Side-chain replacements in a minibinder against an Umboniibacter protein tyrosine phosphatase

The target is a protein tyrosine phosphatase from Umboniibacter, possibly a single domain of the full protein. The binder is a helical miniprotein of 75 residues. All structures and binding effects described here are computed, and none has been measured.

Target sequence: MPLPPSAASKNRMMKLLIVCTHNRCRSILAEAIAAKLLAPDVQVRSAGSAAEGKVHPLSLQYLAQRGYETKDLHSESWDALGDWQPDIIITVCDSAANEACPLILGPAEKVHWGLVDPSKTTSDTAQCEANFMATIDLLEDRFAQAKAAFTVDITAEQLANSLRKLHH

Starting binder: MKTIEEFEEYAKASGDEYVQAAYMLYRRGVGGRESATLDEFFDAFDEQVEIFKDADPELYEKFLAVRDELLRRRQ

Predicted complex (target, then binder):
């Protein structure tokens, strides 16, 4: 036996993709949080069906203030993923879930978390900040619970089922 | 432009997301001070923005550009 199962299993490197239409707020927040809380067992990326190429500055600001790394976060089209193929796709806005794309039609497990867009309250800065912080708190809670459900031999289907139960 | 209230109104009217983010970063830096001035803003802003210098150099430079525009508008 060359390696112990818990220490050496290459099959436990899950690939998680988080998708929203523009890849500016919700999917960026989720990527940063999931990447930190699910490390090292899950590789996390985000993308958009109509990415604008610019991450929302409040996403970067509030993530950095909460201690997350932000310099490698980018808004990119799901077409830019190349040969990277996710095991699980989480869609975080309703329009991304309804769009036909090759990734949605592929073999990955699909999870839908319809999140409220925190950036839509731009005329009330205190409310906008509260909405961003509430979204971050929600995502931290969900990904902490997902991490707690992680086992040595967890499959993509099992992890996806755990993620689906966190949608409220 | 001489007061935090004028900055808030400018940020709302601009439609510029980086100006709005800079305003929110400033409010965090000055805490609850009711009558903060733009000079107090620049001191608090410079302190708060330092976390981005290494963490997100592109965002750091954008915040500095907002700061420079505010300095220009004081005149």
């Amino acid at each position: 036996m060359p390696l112990p199962p818990s220490a050496a299993s290459k099959n436990r490197m899950m690939k998680l993709l988080i998708v929203c239409t523009h890849n500016r707020c919700r999917s960026i927040l989720a990527e940063a949080i999931a990447a930190k809380l699910l490390a090292p067992d899950v590789q996390v990326r985000s993308a958009g069906s109509a990415a604008e190429g610019k991450v929302h500055p409040l996403s970067l600001q509030y993530l950095a203030q909460r201690g997350y790394e932000t310099k490698d976060l980018h808004s990119e089209s799901w077409d830019a993923l190349g040969d990277w193929q996710p095991d699980i796709i989480i869609t975080v806005c309703d329009s991304a879930a309804n769009e036909a794309c090759p990734l949605i039609l592929g073999p990955a497990e699909k999870v839908h978390w319809g999140l409220v867009d925190p950036s839509k309250t731009t005329s009330d800065t205190a409310q906008c900040e509260a909405n961003f912080m509430a979204t971050i708190d929600l995502l931290e809670d969900r990904f902490a619970q997902a991490k707690a459900a992680f086992t040595v031999d967890i499959t993509a289907e099992q992890l996806a089922n755990s993620l689906r139960k966190l949608h409220h | 432009m001489k007061t935090i209230e004028e900055f808030e109104e400018y940020a709302k009217a601009s439609g510029d997301e980086y100006v709005q983010a800079a305003y929110m970063l400033y409010r965090r830096g000055v805490g609850g001070r009711e009558s903060a001035t733009l000079d107090e803003f620049f001191d608090a802003f410079d302190e708060q923005v330092e976390i981005f210098k290494d963490a997100d150099p592109e965002l750091y430079e954008k915040f500095l550009a907002v700061r420079d525009e505010l300095l220009r508008r004081r005149q």

The site on the target consists mainly of a helix running from P57 to Q65 and a second helical stretch from T125 to M133, bordered by the loop residues R24, H56, T70 and K71. In the starting model, binder helix 2 lies against both helices, and its E17 forms a salt bridge with target R24. Binder helix 3 and the residues just after it meet target L60, Q61, A64, Q65, T70 and K71. Each mutant is compared with the parent, meaning the best design up to that point.

1. Replacing A with R at position 21, in binder helix 2, is predicted to be strongly deleterious. The parent's alanine sits against target P57 and L58, while the mutant cannot be placed on the target with confidence. A methyl group suits such a close, nonpolar contact, and there is probably no room for a long, charged side chain.

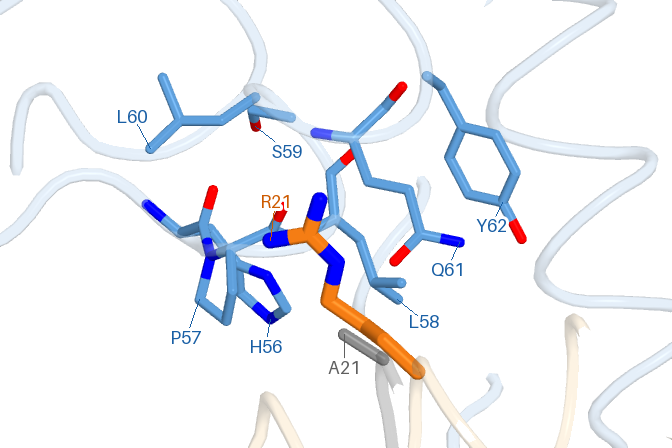
A to R at position 21, laid onto the parent's pose near target P57, L58 and Q61, with the old side chain gray, the new one orange and target residues blue. Each close-up shows one of several predicted models, with close polar atoms joined by dashes; the discussion ignores those that don't recur across predictions.

2. R to Q at position 28, further along helix 2, is expected to help. Arginine only rests against target Q65, whereas glutamine hydrogen bonds to both Q65 and E129, linking the target's two helices. The shorter amide, which can donate and accept hydrogen bonds, seems to fit this gap better. Binder F52 also gains contact with target Q65 and binder L59 with target Q61, while binder L25 eases away from Q61. This mutant becomes the parent.

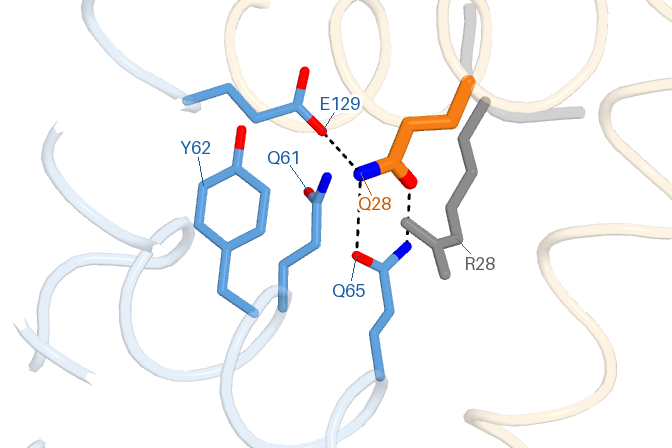
R to Q at position 28, with target Q61, Y62, Q65 and E129.

3. With Y to N at position 18, the binder is predicted to bind much worse. The tyrosine, in helix 2, lies against target P57, and with asparagine the model finds no reliable arrangement. Aromatic rings stack well on proline, and a small polar amide probably cannot cover the same surface.

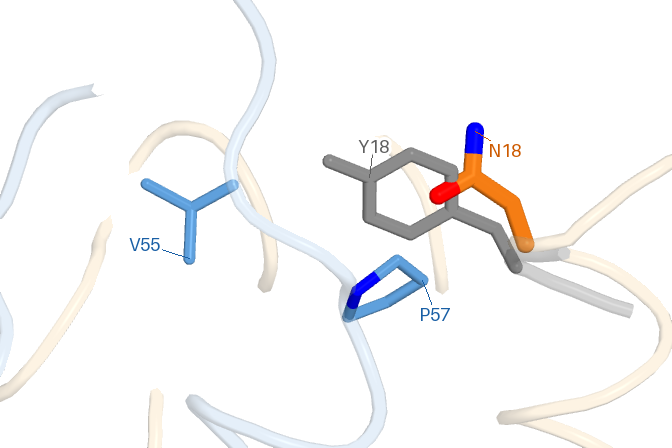
Y to N at position 18, beside target V55 and P57.

4. L to N at position 59, in helix 4, is expected to hurt badly. Leucine nestles against target L60 and Q61, but the mutant's placement is uncertain. Asparagine has a similar branched shape, so the likely problem is putting a polar group against the target's leucine.

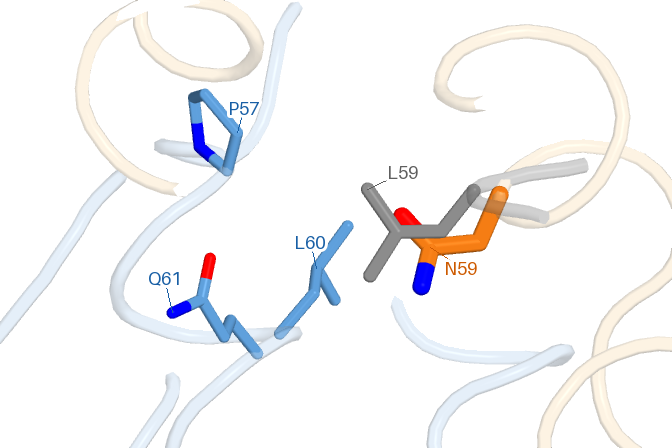
L to N at position 59, overlaid on the parent's pose with target P57, L60 and Q61.

5. The replacement of Q with Y at position 28 is predicted to be very harmful. No dependable pose emerges to take the place of the one in which glutamine bonds to target Q65 and E129. Tyrosine can hydrogen bond too, but its hydroxyl sits at the end of a rigid ring that is probably too bulky here.

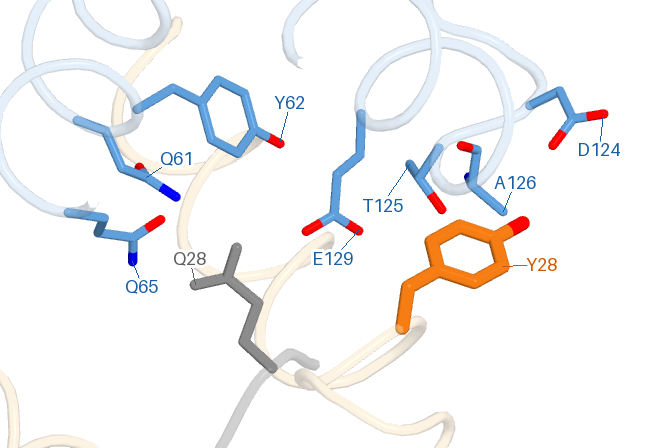
Q to Y at position 28, set on the parent's pose among target Y62, Q65 and E129.

6. Changing L to H at position 59 is predicted to weaken binding severely. The leucine's contact with target L60 and Q61 again gives way to an uncertain complex. Histidine is larger than asparagine but still polar, and together they suggest that this spot needs a hydrophobic side chain.

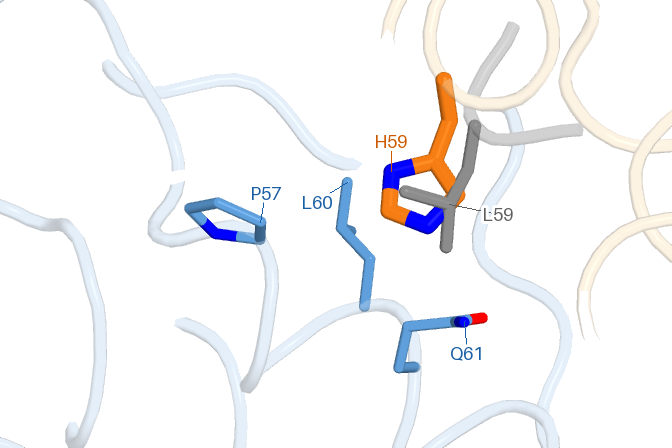
L to H at position 59, with target P57, L60 and Q61.

7. R to K at position 27 together with F to R at position 52 is predicted to be highly deleterious. In this parent, R27 of helix 2 has no persistent contact with the target, while F52 of helix 3 covers target Q61, A64 and Q65. The mutant has no convincing binding mode. Trading that well-packed ring for a charge is the more obvious suspect, but the effects cannot be separated.

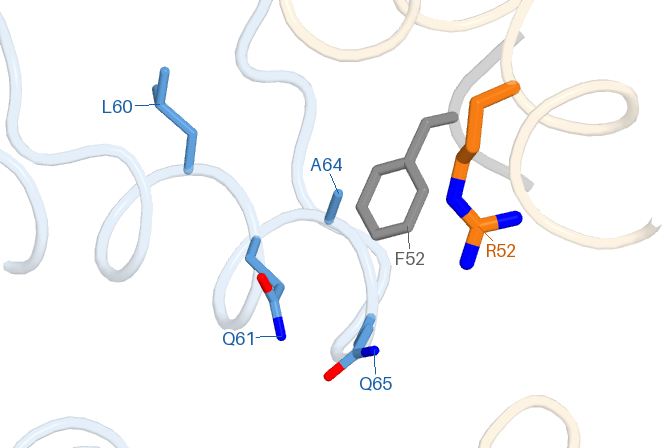
F to R at position 52, laid onto the parent's pose by target Q61, A64 and Q65.

8. Combining L to N at position 25 with Q to W at position 28 is expected to hurt greatly. The parent's L25 only grazes target Q61 and Q65, and its Q28 bonds to target Q65 and E129. How the mutant would sit is unresolved. Tryptophan may crowd the gap as tyrosine seems to, though asparagine, a poor helix former, could also unsettle helix 2.

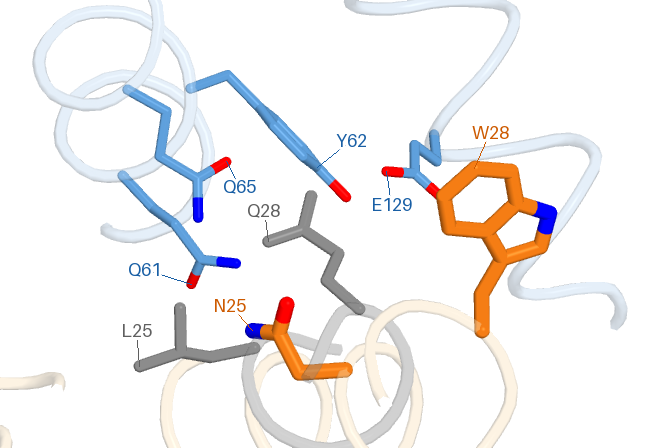
Q to W at position 28 and L to N at position 25, overlaid on the parent's pose near target Q61, Q65 and E129.

9. Q to L at position 20, in helix 2, is predicted to be beneficial. Glutamine only brushes target L58 and T122, whereas leucine settles against T122, plausibly because threonine's methyl group offers a nonpolar partner. Helix 1 also engages, with binder E8 hydrogen bonding to target T125 and binder K12 to the backbone of target S123, so some of the gain may be indirect. The leucine is carried forward alongside Q28.

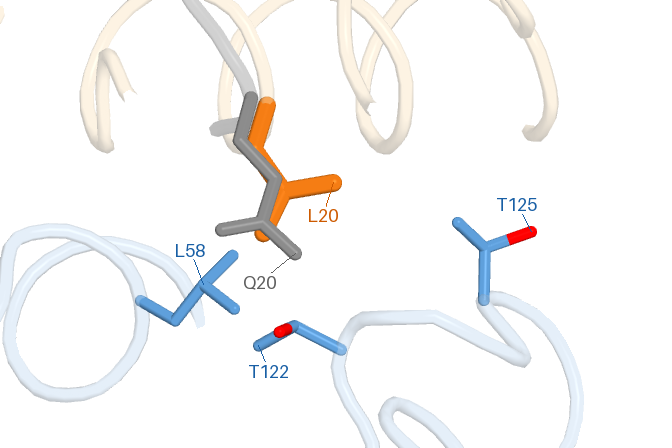
Q to L at position 20, with target L58, T122 and T125.

10. A mutant with Y to K at position 18 and D to E at position 56 is predicted to bind far worse. In the parent, Y18 covers target P57, and D56, in the loop after helix 3, hydrogen bonds to target T70. The mutant yields no trustworthy pose. Losing the ring could be enough, as mutant 3 suggests, so the effect of the longer acid at 56 remains unknown.

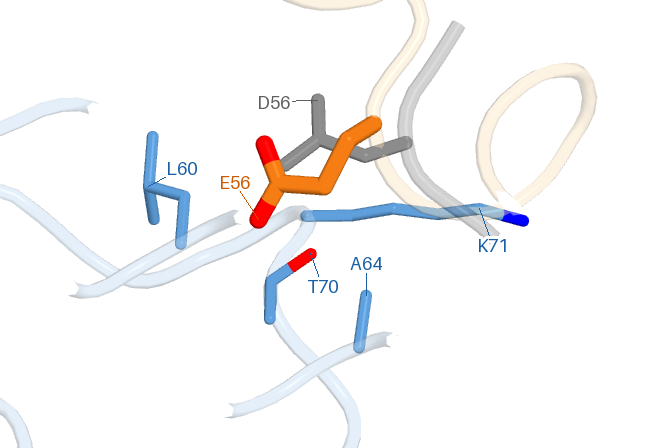
D to E at position 56, placed on the parent's pose near target T70 and K71.

11. Reverting Q to R at position 28 is predicted to be harmful. The hydrogen bonds to target Q65 and E129 disappear, arginine makes only glancing contact with Q65, and binder I51 loses its contact with that residue too. One might expect arginine to pair with E129, but no salt bridge appears. Geometry seems to matter more here than complementary charge.

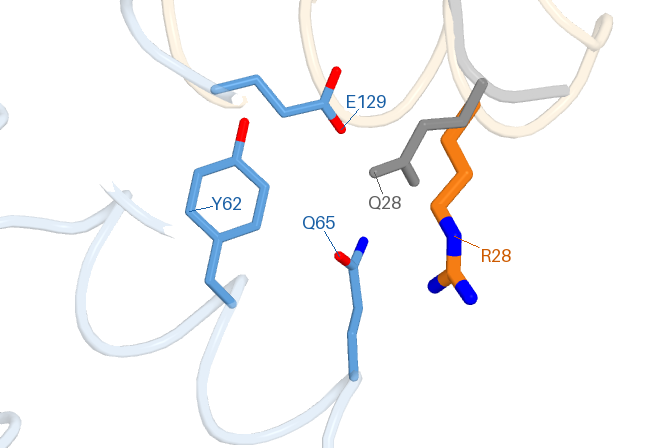
Q to R at position 28, with target Y62, Q65 and E129.

12. E to L at position 8, made along with D to N at position 56, is expected to help. In helix 1, leucine gives up the glutamate's hydrogen bond to target T125 and touches it only lightly, and binder K12 loses its bond to the backbone of target S123. Asparagine keeps the aspartate's hydrogen bond to target T70. These contacts do not explain the gain, and neither replacement can be credited alone. Both pass into the new parent.

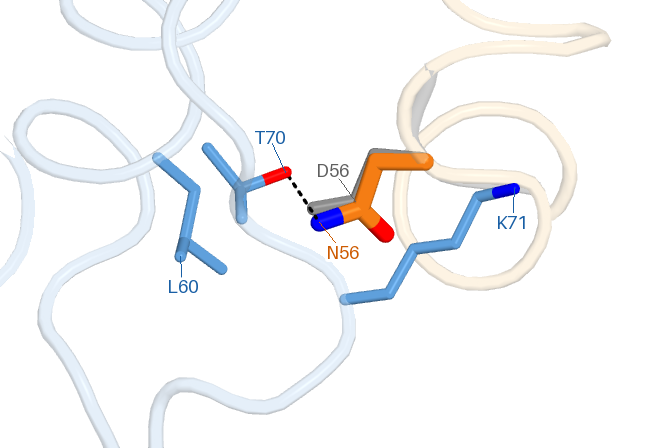
D to N at position 56, with target L60, T70 and K71.

13. Y to F at position 23 plus R to H at position 27, both in helix 2, is predicted to be deleterious. Phenylalanine lies on target T125 just as tyrosine does. Arginine in this parent skims target T125, A126 and E129, whereas histidine holds no lasting contact. Binder A21 gains contact with target P57 and binder L25 with target Q61, evidently without compensating. The contacts point toward position 27, though this pair cannot settle the matter.

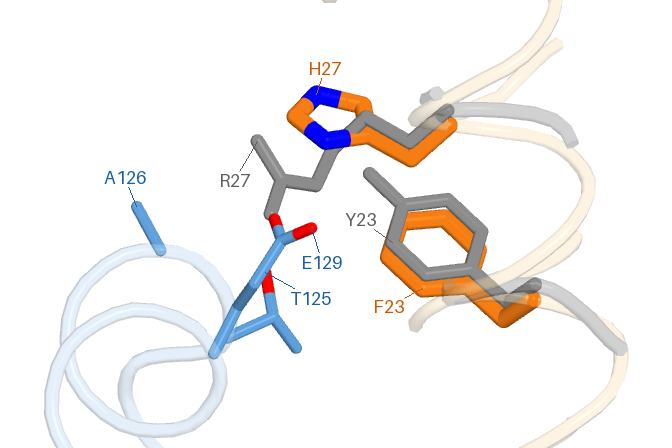
Y to F at position 23 and R to H at position 27, with target T125, A126 and E129.

14. On its own, R to F at position 27 is predicted to be very harmful. The arginine's light contact with target T125, A126 and E129 is replaced by no well-defined complex at all. So little contact hardly accounts for so large an effect, although a positive charge near E129 may contribute without forming a fixed salt bridge.

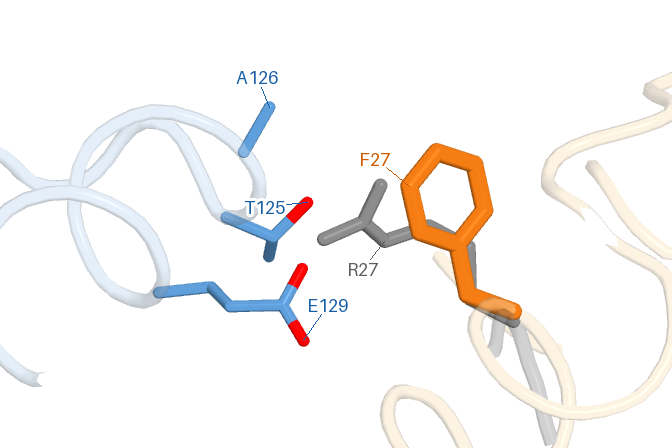
R to F at position 27, laid onto the parent's pose beside target T125, A126 and E129.

15. With R to L at position 27, the binder is predicted to bind worse. Leucine keeps a faint contact with target T125 but not with A126 or E129, while binder A21 gains contact with target P57. Histidine, phenylalanine and leucine all lack arginine's reach and full positive charge, which may be what this acidic edge of the site favors.

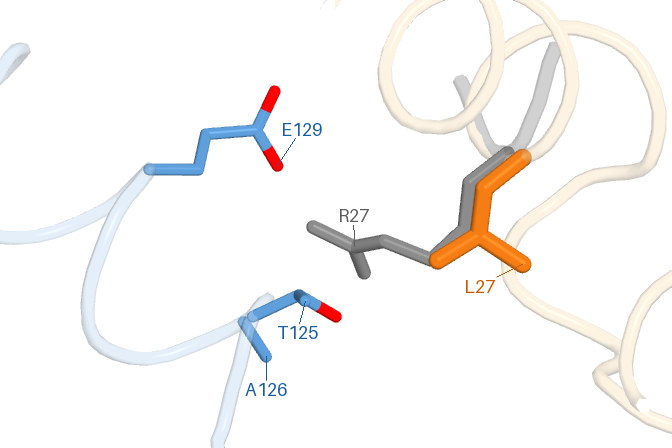
R to L at position 27, with target T125, A126 and E129.

16. Y to F at position 23, this time alone, is predicted to be neutral. Either ring rests on target T125, so the hydroxyl appears dispensable. This also implicates the histidine at 27 as the likely liability in mutant 13. The parent keeps its tyrosine.

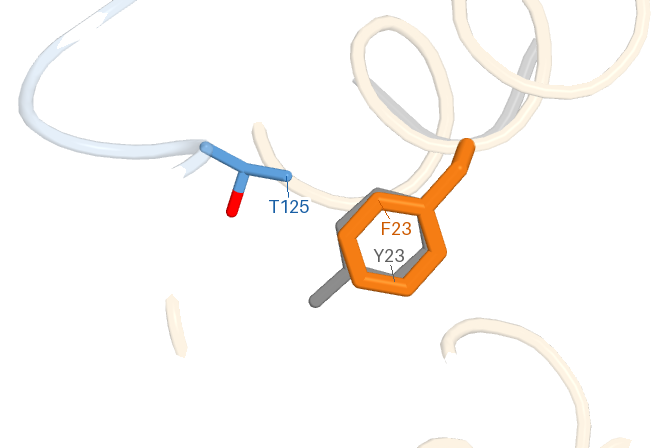
Y to F at position 23, next to target T125.

17. D to Q at position 54, in helix 3, is expected to hurt considerably. The parent has a backbone hydrogen bond between this residue and target K71, which the glutamine scarcely reaches. Binder L59 also loses contact with target Q61, although binder A21 gains contact with target P57 and binder N56 bonds to the backbone of target T70. Since glutamine has the same backbone, the effect is probably indirect: aspartate may shape the end of the helix, or its charge may attract the lysine.

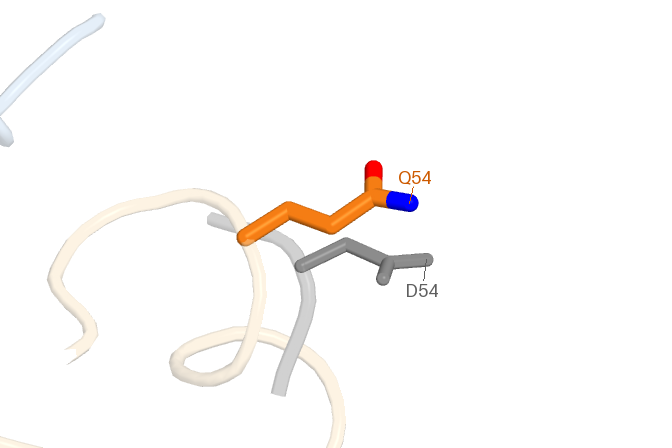
D to Q at position 54, with no target residue near enough to be drawn.

The best design overall is mutant 12, which carries E to L at position 8, Q to L at position 20, R to Q at position 28 and D to N at position 56. It is predicted to bind far better than the starting binder, and its interface is modelled with confidence.

Final binder: MKTIEEFLEYAKASGDEYVLAAYMLYRQGVGGRESATLDEFFDAFDEQVEIFKDANPELYEKFLAVRDELLRRRQ

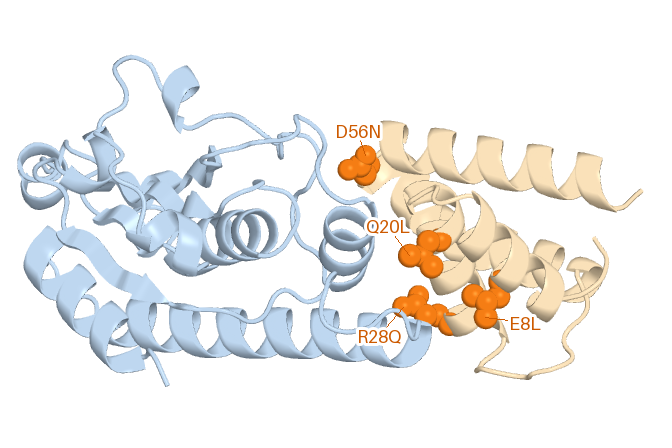
The whole final complex, with the target pale blue, the binder pale orange and side chains that differ from the start as orange spheres.

The predictions favor a binder that covers the target's P57 to Q65 helix with close-fitting nonpolar groups: an aromatic ring at binder position 18 against target P57, a small residue at 21 by target L58, and leucine at 59 against target L60 and Q61. Binder F52 covers target Q61, A64 and Q65, though it is never replaced alone. Toward the other target helix, either tyrosine or phenylalanine serves at 23 against T125. Leucine is preferred to glutamine at 20, although its contact with target T122 is not a steady feature of the final model. Binder M24, lying across both target helices, and binder E17, paired with target R24, persist throughout but are untested.

Among the polar contacts, the models favor glutamine at 28 to bridge target Q65 and E129, arginine at 27 near target E129, and aspartate at 54 by target K71. A short polar side chain at 56 bonds to target T70, with asparagine there and leucine at 8 supported only as a pair. The predictions argue against a bulky, charged residue at 21, small polar or charged residues at 18, polar residues at 59, and arginine or large rings at 28. They also call for caution at 27 and 54, where side chains with little direct contact still matter to predicted binding.